Review of an antibody Fv against a Rhodospirillales heavy-metal-associated domain

The binder covers two helices and their neighbouring loops on a heavy-metal-associated domain-containing protein from Rhodospirillales. The helices offer small nonpolar side chains flanked by charged ones, while the loop region presents glycines, a tyrosine and a pair of cysteines. All structures and binding outcomes here are computed, not measured.

Target sequence: MLNLKVEGINCGGCVSSIKKALAVAAPGAEVAVDIPTGAVKVTGAADRGKVVAAIEDAGYDVTGGVA

Starting Fv: VH: EVQLLESGGGLVQPGGSLRLSCAASGFTSGKGPMSWVRQAPGKGLEWVSAILSLVGITYYADSVKGRFTISRDNSKNTLYLQMNSLRAEDTAVYYCAKFSNSRPEFTFWGQGTLVTVSS VL: DIQMTQSPSSLSASVGDRVTITCRASQSISSALNWYQQKPGKAPKLLIYAANKLQSGVPSRFSGSGSGTDFTLTISSLQPEDFATYYCQQSYDMSRTFGQGTKVEIK

In silico complex, binder last:
């Protein structure tokens, strides 16, 4: 499980964009996003480096998190 | 420094097609979608399309869906806009832009390329 | 689609005046609102991001306020170089819709 802290998440549109990007970068992973805290949880066989790159490519900063 | 340079604009008849290119150069520490924004003569800015460069997901304004296709060649660091079925209302300066949600200081714009759709 | 409505569409002011431009979103966008300045023949320049944060290199006479649906750009003392068109832009979703613009003219 990856628990990431992501800045710039402020809406359902942000959640949709992040989930779409992670569906490509981490196929089969489940993604939960908590808008108030910016927490993004990724479960399944996911490479942290690929997950972070995909979120940042979508325009959001990953500022923390523990695998 | 980051530079974005658009090309491929010109005069085209209604129903015609053009392909715009945006060459990106320079190092950027920011990340974010590449986008096309247009401005009709004497009018305001209108967002047209965006692409997530790594995963290839695309977004379009309703006014261009089905007619325009955004794409990117990451190996050439080049953004494209294929414009089909052009209409007079597509006449505009087309800007290439890179936006960041978390690091807005890494927002970059090109100088624009003019597309004129006229009989 | 998130619609952004600016007002006024244009205004005339003298050097030294306080200028206020408003922007209203069709739905709450939290603080995901940017302000741009555009001069004729030039690409837009980012002034304010996240509703109230000043971009590097932008004079402190520019400020932004608001959250939710109602946002304001203020120029506390208008300078000759500030005549331009100003745009708000939502950054809430990927569509990044712009307002219609406000042209600021020097009397």

Binder residues carry H: for the heavy chain or L: for the light chain, and target residues have no prefix. Numbering runs sequentially along each chain and follows no antibody scheme.

Mutant 1. H:K31H replaces a CDR-H1 lysine that lies against Glu56 and forms a salt bridge with it. Were the binder to take on this substitution, the predicted result would be little change in binding, so the starting design remains the current lead. The histidine only grazes Glu56 and Gly59. The lost salt bridge apparently contributes little, as is common for ion pairs exposed to water.

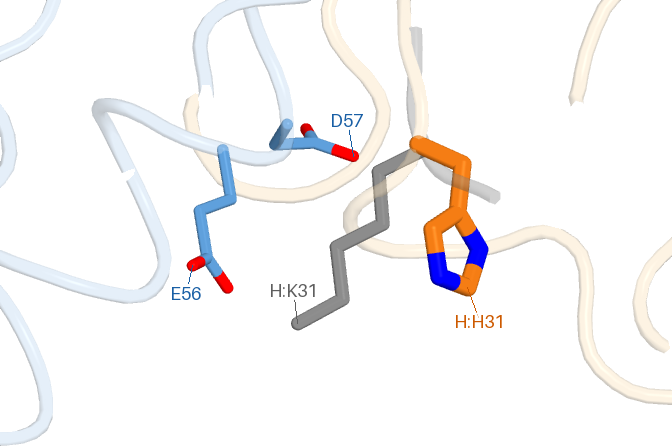
H:K31H beside Glu56 and Asp57, with the old side chain in gray, the new one in orange and target residues in blue. In every panel, a dashed line is a polar contact in that particular model; the text goes by what most predictions agree on, which may be fewer bonds.

Mutant 2. L:S30D changes a CDR-L1 serine that just brushes Asn10. Computationally, this mutant binds more favorably than the current lead and replaces it. The aspartate rests against Cys11 and hydrogen-bonds to the Gly12 backbone. Elsewhere, L:Tyr92 gains contact with Gly12, and H:Val55 gains a backbone hydrogen bond to Asp57. A carboxylate is a good acceptor for an exposed backbone amide, so it probably helps anchor the light chain on the cysteine loop.

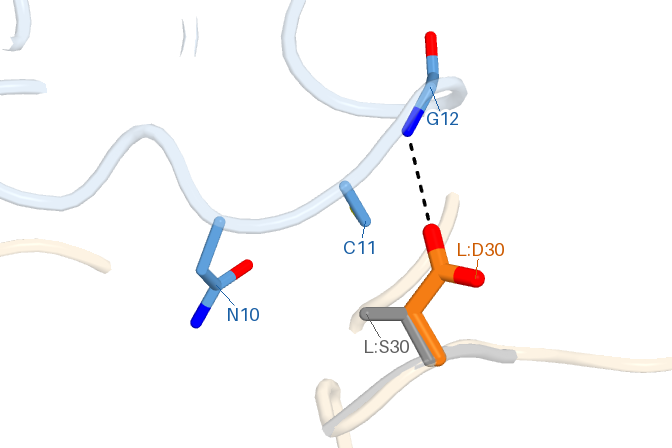
L:S30D near Asn10, Cys11 and Gly12, with the old binder overlaid on the new pose.

Mutant 3. H:L52N alters a CDR-H2 leucine seated against Asp57 and Ala58. Once it is in the sequence, predicted affinity is far lower, and the current lead stands. The mutant cannot be placed reliably on the target, so its contacts are unknown. Asparagine is close to leucine in size but polar, which suggests that this spot needs a nonpolar partner for the Ala58 methyl group.

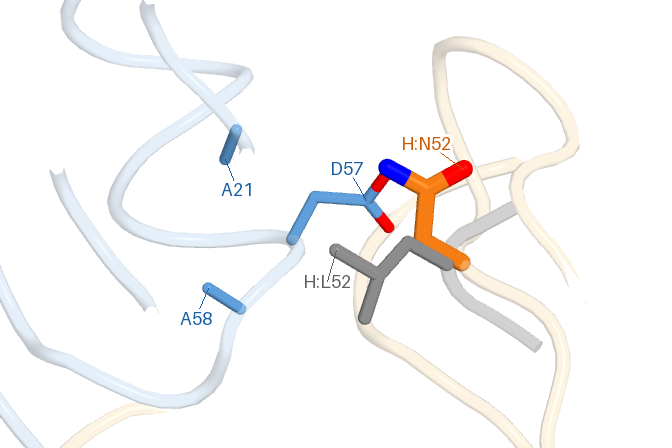
H:L52N overlaid on the earlier pose, near Ala21, Asp57 and Ala58.

Mutant 4. H:N101E replaces a CDR-H3 asparagine that leans on Tyr60, hydrogen-bonds to it and pairs backbone to backbone with Gly59. Adopting it would bring a predicted loss of binding, and it is set aside. The glutamate still touches Tyr60, but the hydrogen bonds are gone. A longer, negative side chain that cannot donate a hydrogen bond may sit poorly here and pull the backbone out of register.

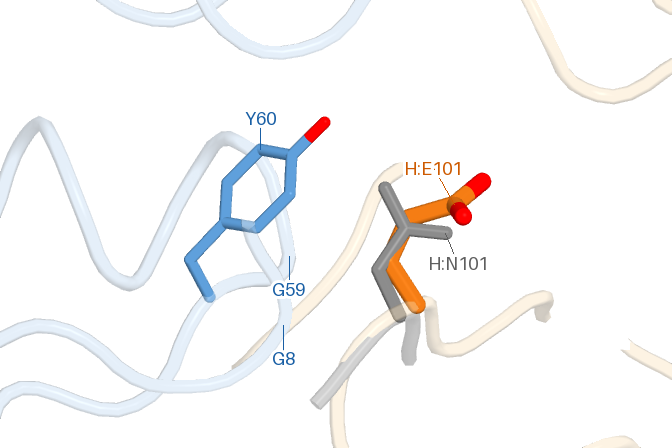
H:N101E with Gly8, Gly59 and Tyr60.

Mutant 5. H:G32R adds a long side chain to a CDR-H1 glycine whose backbone hydrogen-bonds to that of Glu56. In the computation, this mutant binds far less favorably than the current lead and is dropped. No dependable complex emerges. Although arginine might seem to suit the acidic residues nearby, such a close backbone approach probably leaves no room for a side chain, or requires a conformation that favors glycine.

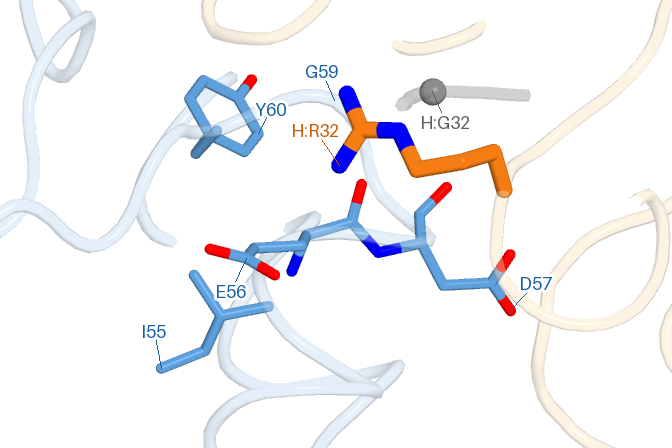
H:G32R superimposed on the earlier pose, near Ile55, Glu56, Asp57 and Gly59.

Mutant 6. H:L52E, H:L54I and H:S102N come together. H:Leu52 contacts Asp57 and Ala58, while H:Leu54 lies against Asp57 and bonds to it through its own backbone. In CDR-H3, H:Ser102 nestles against Tyr60 and Asp61 and hydrogen-bonds to the backbones of Glu7, Gly59 and Asp61. With these substitutions in place, expected affinity is much lower, and none is kept. The binding geometry is unresolved. A glutamate beside Asp57 is a plausible cause, but the effects cannot be separated.

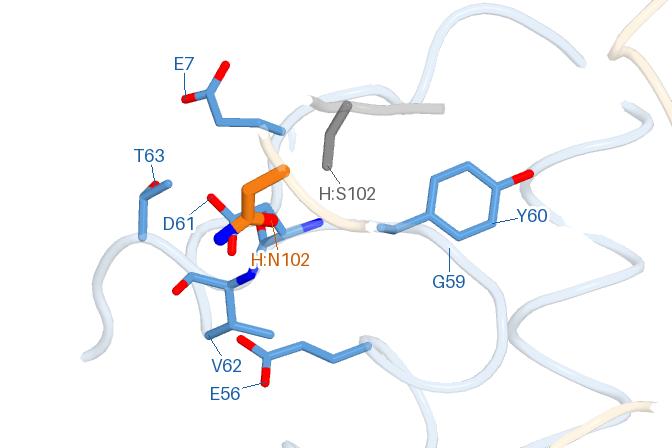
H:S102N overlaid on the earlier pose, near Glu7, Gly59, Tyr60 and Asp61.

Mutant 7. H:G32N, H:V55D and H:Y59A span CDR-H1 and CDR-H2. The glycine bonds to the Glu56 backbone, the valine touches Val24 and Ala54 while its backbone bonds to Asp57, and the tyrosine skims Lys20. Were the binder to take on all three, the result would be a large predicted loss of binding, so the current lead stays. No trustworthy placement is found. Putting a charge on the nonpolar Val24 and Ala54 patch could be costly, as could losing the glycine.

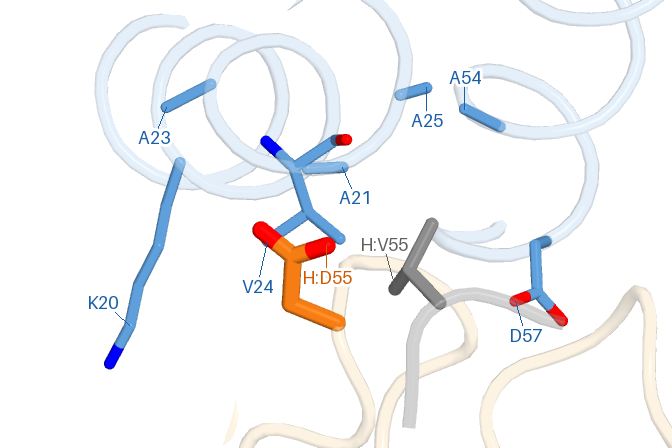
H:V55D superimposed on the earlier pose, near Lys20, Val24, Ala54 and Asp57.

Mutant 8. H:G32D, H:I57V and H:R103G change the same glycine, a CDR-H2 isoleucine lying across Lys20 and Val24, and a CDR-H3 arginine salt-bridged to Asp61. Computationally, this mutant compares very unfavorably with the current lead and is discarded. Its contacts cannot be assigned. Adding an acid near Glu56 while removing the partner of Asp61 probably worsens the charge match, though the missing glycine or the shorter valine may also matter.

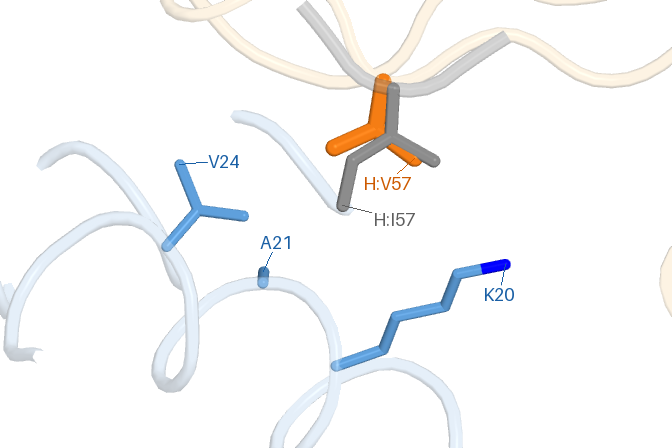
H:I57V overlaid on the earlier pose, beside Lys20, Ala21 and Val24.

Mutant 9. L:Y92D replaces a CDR-L3 tyrosine that covers Cys11, Gly12 and Gly13 and hydrogen-bonds to the Gly13 backbone. Once it is in the sequence, predicted affinity is about unchanged, and the current lead keeps its tyrosine. The aspartate touches only Cys11, and H:Arg103 loses its packing against Asp61. Either the ring's broader coverage adds little, or the aspartate compensates in a way the contacts do not show.

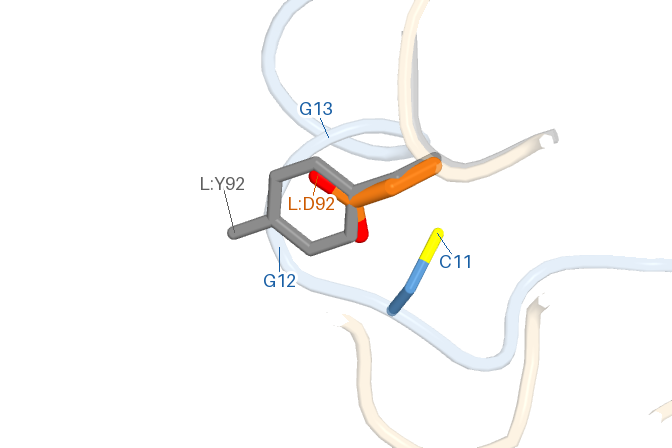
L:Y92D beside Cys11, Gly12 and Gly13.

Mutant 10. H:N101L, H:S102N and H:R103Y rewrite the CDR-H3 stretch that hydrogen-bonds to Glu7, Gly59, Tyr60 and Asp61 and supplies the Asp61 salt bridge. Taking them on would cause a large loss of modelled binding, and they go no further. The mutant has no well-defined position on the target. The likely cost is disruption of a closely fitted polar network, with no single substitution identifiable as the cause.

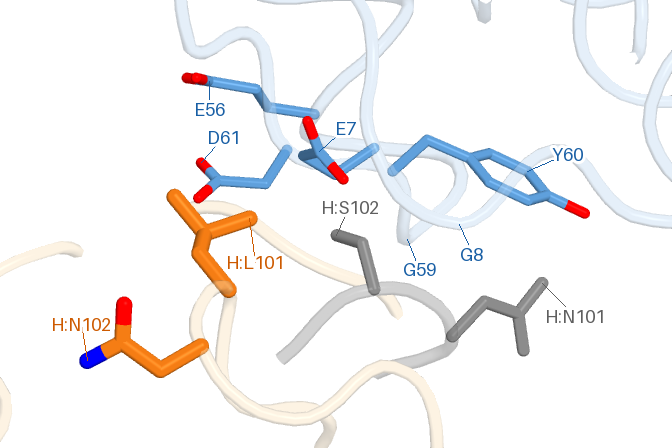
H:N101L and H:S102N superimposed on the earlier pose, near Glu7, Gly59, Tyr60 and Asp61.

Mutant 11. H:N101H exchanges the asparagine that engages Gly59 and Tyr60. The computed binding is more favorable than that of the current lead, and this mutant takes over, with L:S30D retained. The histidine keeps the Gly59 backbone pairing and still touches Tyr60, though without hydrogen-bonding to it. It also reaches Cys14 and hydrogen-bonds to Asn10 and the Gly8 backbone. Imidazole offers a flat packing surface with both a donor and an acceptor, which probably lets it bridge the two target loops as glutamate does not.

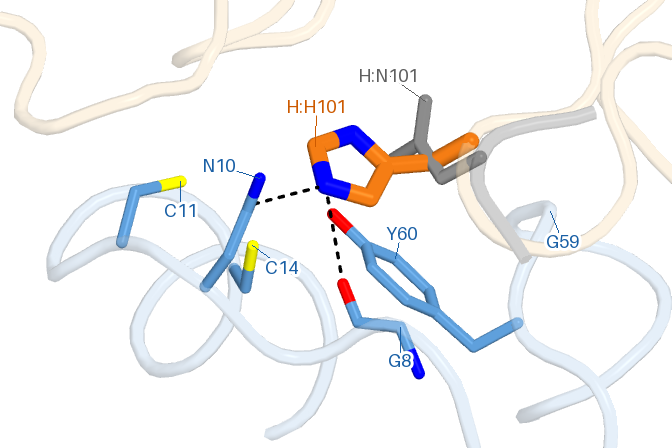
H:N101H among Gly8, Asn10, Cys14, Gly59 and Tyr60.

Mutant 12. H:L52D, H:I57M and L:Y92V replace the leucine on Ala58, the isoleucine on Lys20 and Val24, and the tyrosine over Cys11 to Gly13. Once they are present, predicted affinity is far lower, and the current lead is retained. No credible binding arrangement is obtained. Given the result for H:L52N, the aspartate is the leading suspect, although this mutant does not isolate it.

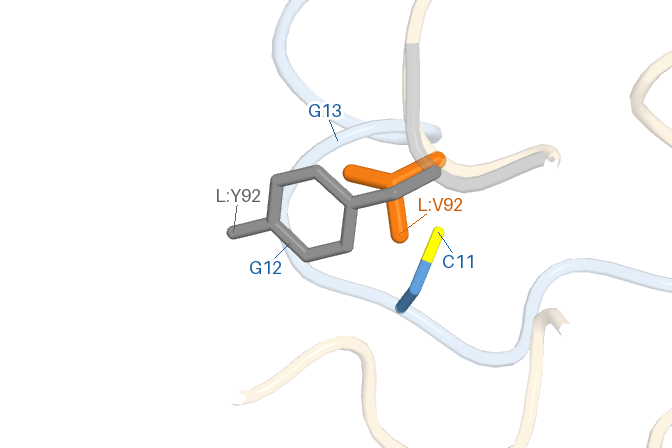
L:Y92V overlaid on the earlier pose, beside Cys11, Gly12 and Gly13.

Mutant 13. H:S102T adds a methyl group to the serine that sits against Tyr60 and Asp61 and bonds to the Glu7, Gly59 and Asp61 backbones. Were the binder to adopt it, a loss of binding would be expected, so serine stays. The threonine touches Glu7 and Gly8 instead and makes none of those hydrogen bonds. The site seems too tight to hold a branched side chain in the same orientation.

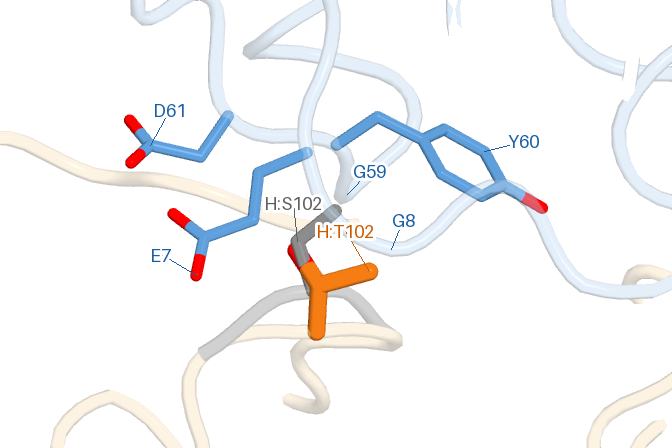
H:S102T with Glu7, Gly8, Gly59, Tyr60 and Asp61.

Mutant 14. H:L52V shortens the leucine that rests on Ala58 in the current lead. Computationally, the mutant binds less favorably and is not carried forward. The valine touches both Asp57 and Ala58, so the contacts alone do not explain the decline. A shorter side chain that branches near the backbone may fill the space less snugly.

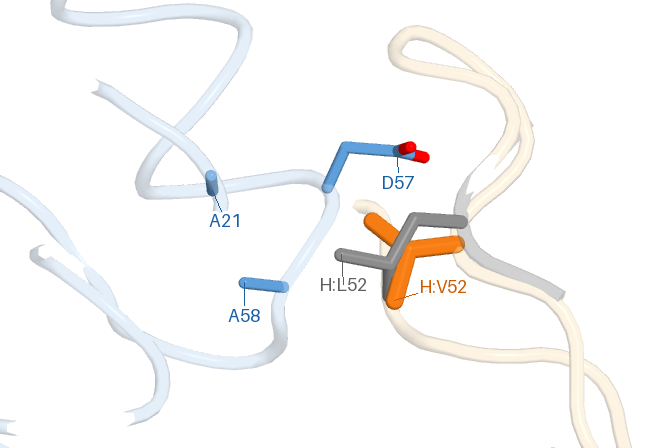
H:L52V near Ala21, Asp57 and Ala58.

Mutant 15. H:K31W, H:S53V and L:D93N involve both chains. In the current lead, H:Lys31 only brushes Glu56 and Gly59, H:Ser53 in CDR-H2 bonds through its backbone to Asp57, and L:Asp93 in CDR-L3 has no consistent target contact. With all three in the sequence, predicted affinity is higher, and this mutant becomes the current lead. The tryptophan grazes Glu56, the valine keeps the backbone bond, and the asparagine just reaches Ser17. These contacts do not account for the gain, and no one substitution can be credited.

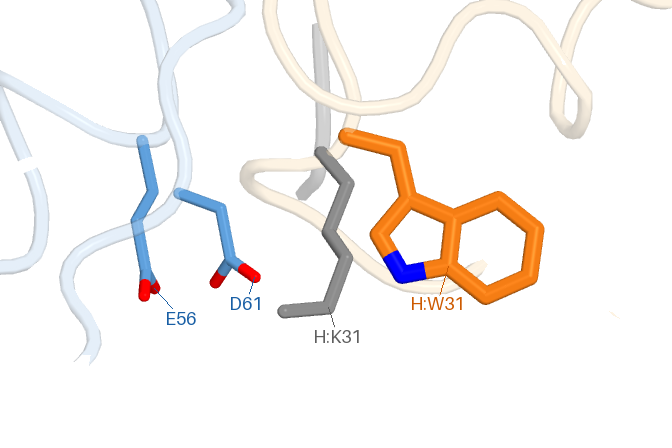
H:K31W with Glu56 and Asp61.

Mutant 16. H:L52F puts an aromatic ring in place of the leucine, which now contacts Asp57 and Ala58. Accepting it would mean a predicted loss of binding, so leucine remains. The phenylalanine meets Ala21 and Ala58. Across the interface, L:Asp30 and L:Tyr92 lose their hydrogen bonds to the Gly12 and Gly13 backbones, and L:Ala32 loses its packing with Cys11. The extra bulk probably shifts the target enough to loosen the light chain's hold.

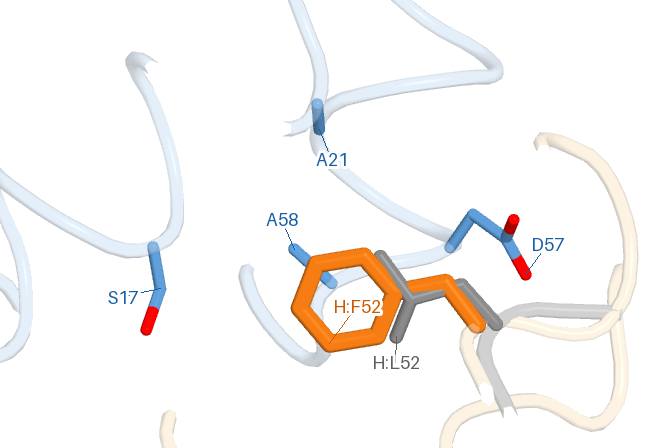
H:L52F near Ser17, Ala21, Asp57 and Ala58.

The best design overall is mutant 15, which carries H:K31W, H:S53V, H:N101H, L:S30D and L:D93N. It is predicted to bind far better than the starting Fv, and its interface is modelled with confidence.

Final Fv: VH: EVQLLESGGGLVQPGGSLRLSCAASGFTSGWGPMSWVRQAPGKGLEWVSAILVLVGITYYADSVKGRFTISRDNSKNTLYLQMNSLRAEDTAVYYCAKFSHSRPEFTFWGQGTLVTVSS VL: DIQMTQSPSSLSASVGDRVTITCRASQSIDSALNWYQQKPGKAPKLLIYAANKLQSGVPSRFSGSGSGTDFTLTISSLQPEDFATYYCQQSYNMSRTFGQGTKVEIK

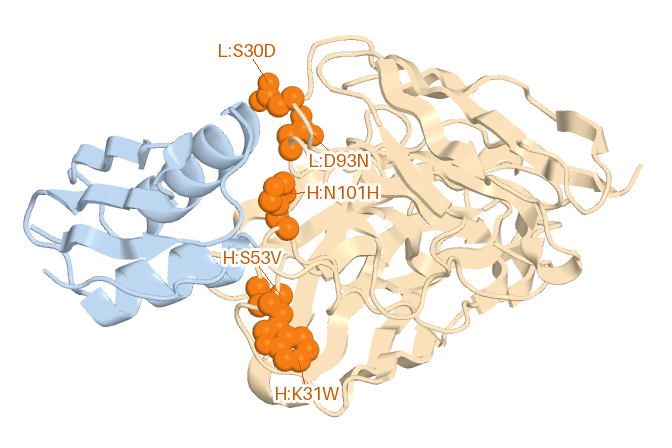
The whole final complex, with the target in pale blue, the binder in pale orange and side chains that differ from the start as orange spheres.

On the target's helices, the predictions favor a nonpolar CDR-H2. H:Leu52 covers Ala58 alongside H:Pro33 and L:Met94, and leucine fares better there than smaller valine or larger phenylalanine, and far better than polar asparagine. H:Val55 and H:Ile57 cover Val24, while the backbone from H:Val53 to H:Val55 hydrogen-bonds to Asp57, though none of these positions is tested alone.

On the target's loops, the predictions favor precise hydrogen bonding, much of it to backbone. H:His101 spans Gly8, Asn10 and Gly59, small unbranched H:Ser102 fits between Glu7 and Asp61, and L:Asp30 provides an acceptor for Gly12. H:Arg103 pairs with Asp61, although its separate worth is unknown. H:31 and L:92 appear more tolerant of change.

The predictions argue against a polar residue at H:52, glutamate at H:101 and branching at H:102. They also favor keeping H:Gly32, since every mutant that replaces it does far worse, although only arginine is tried there by itself.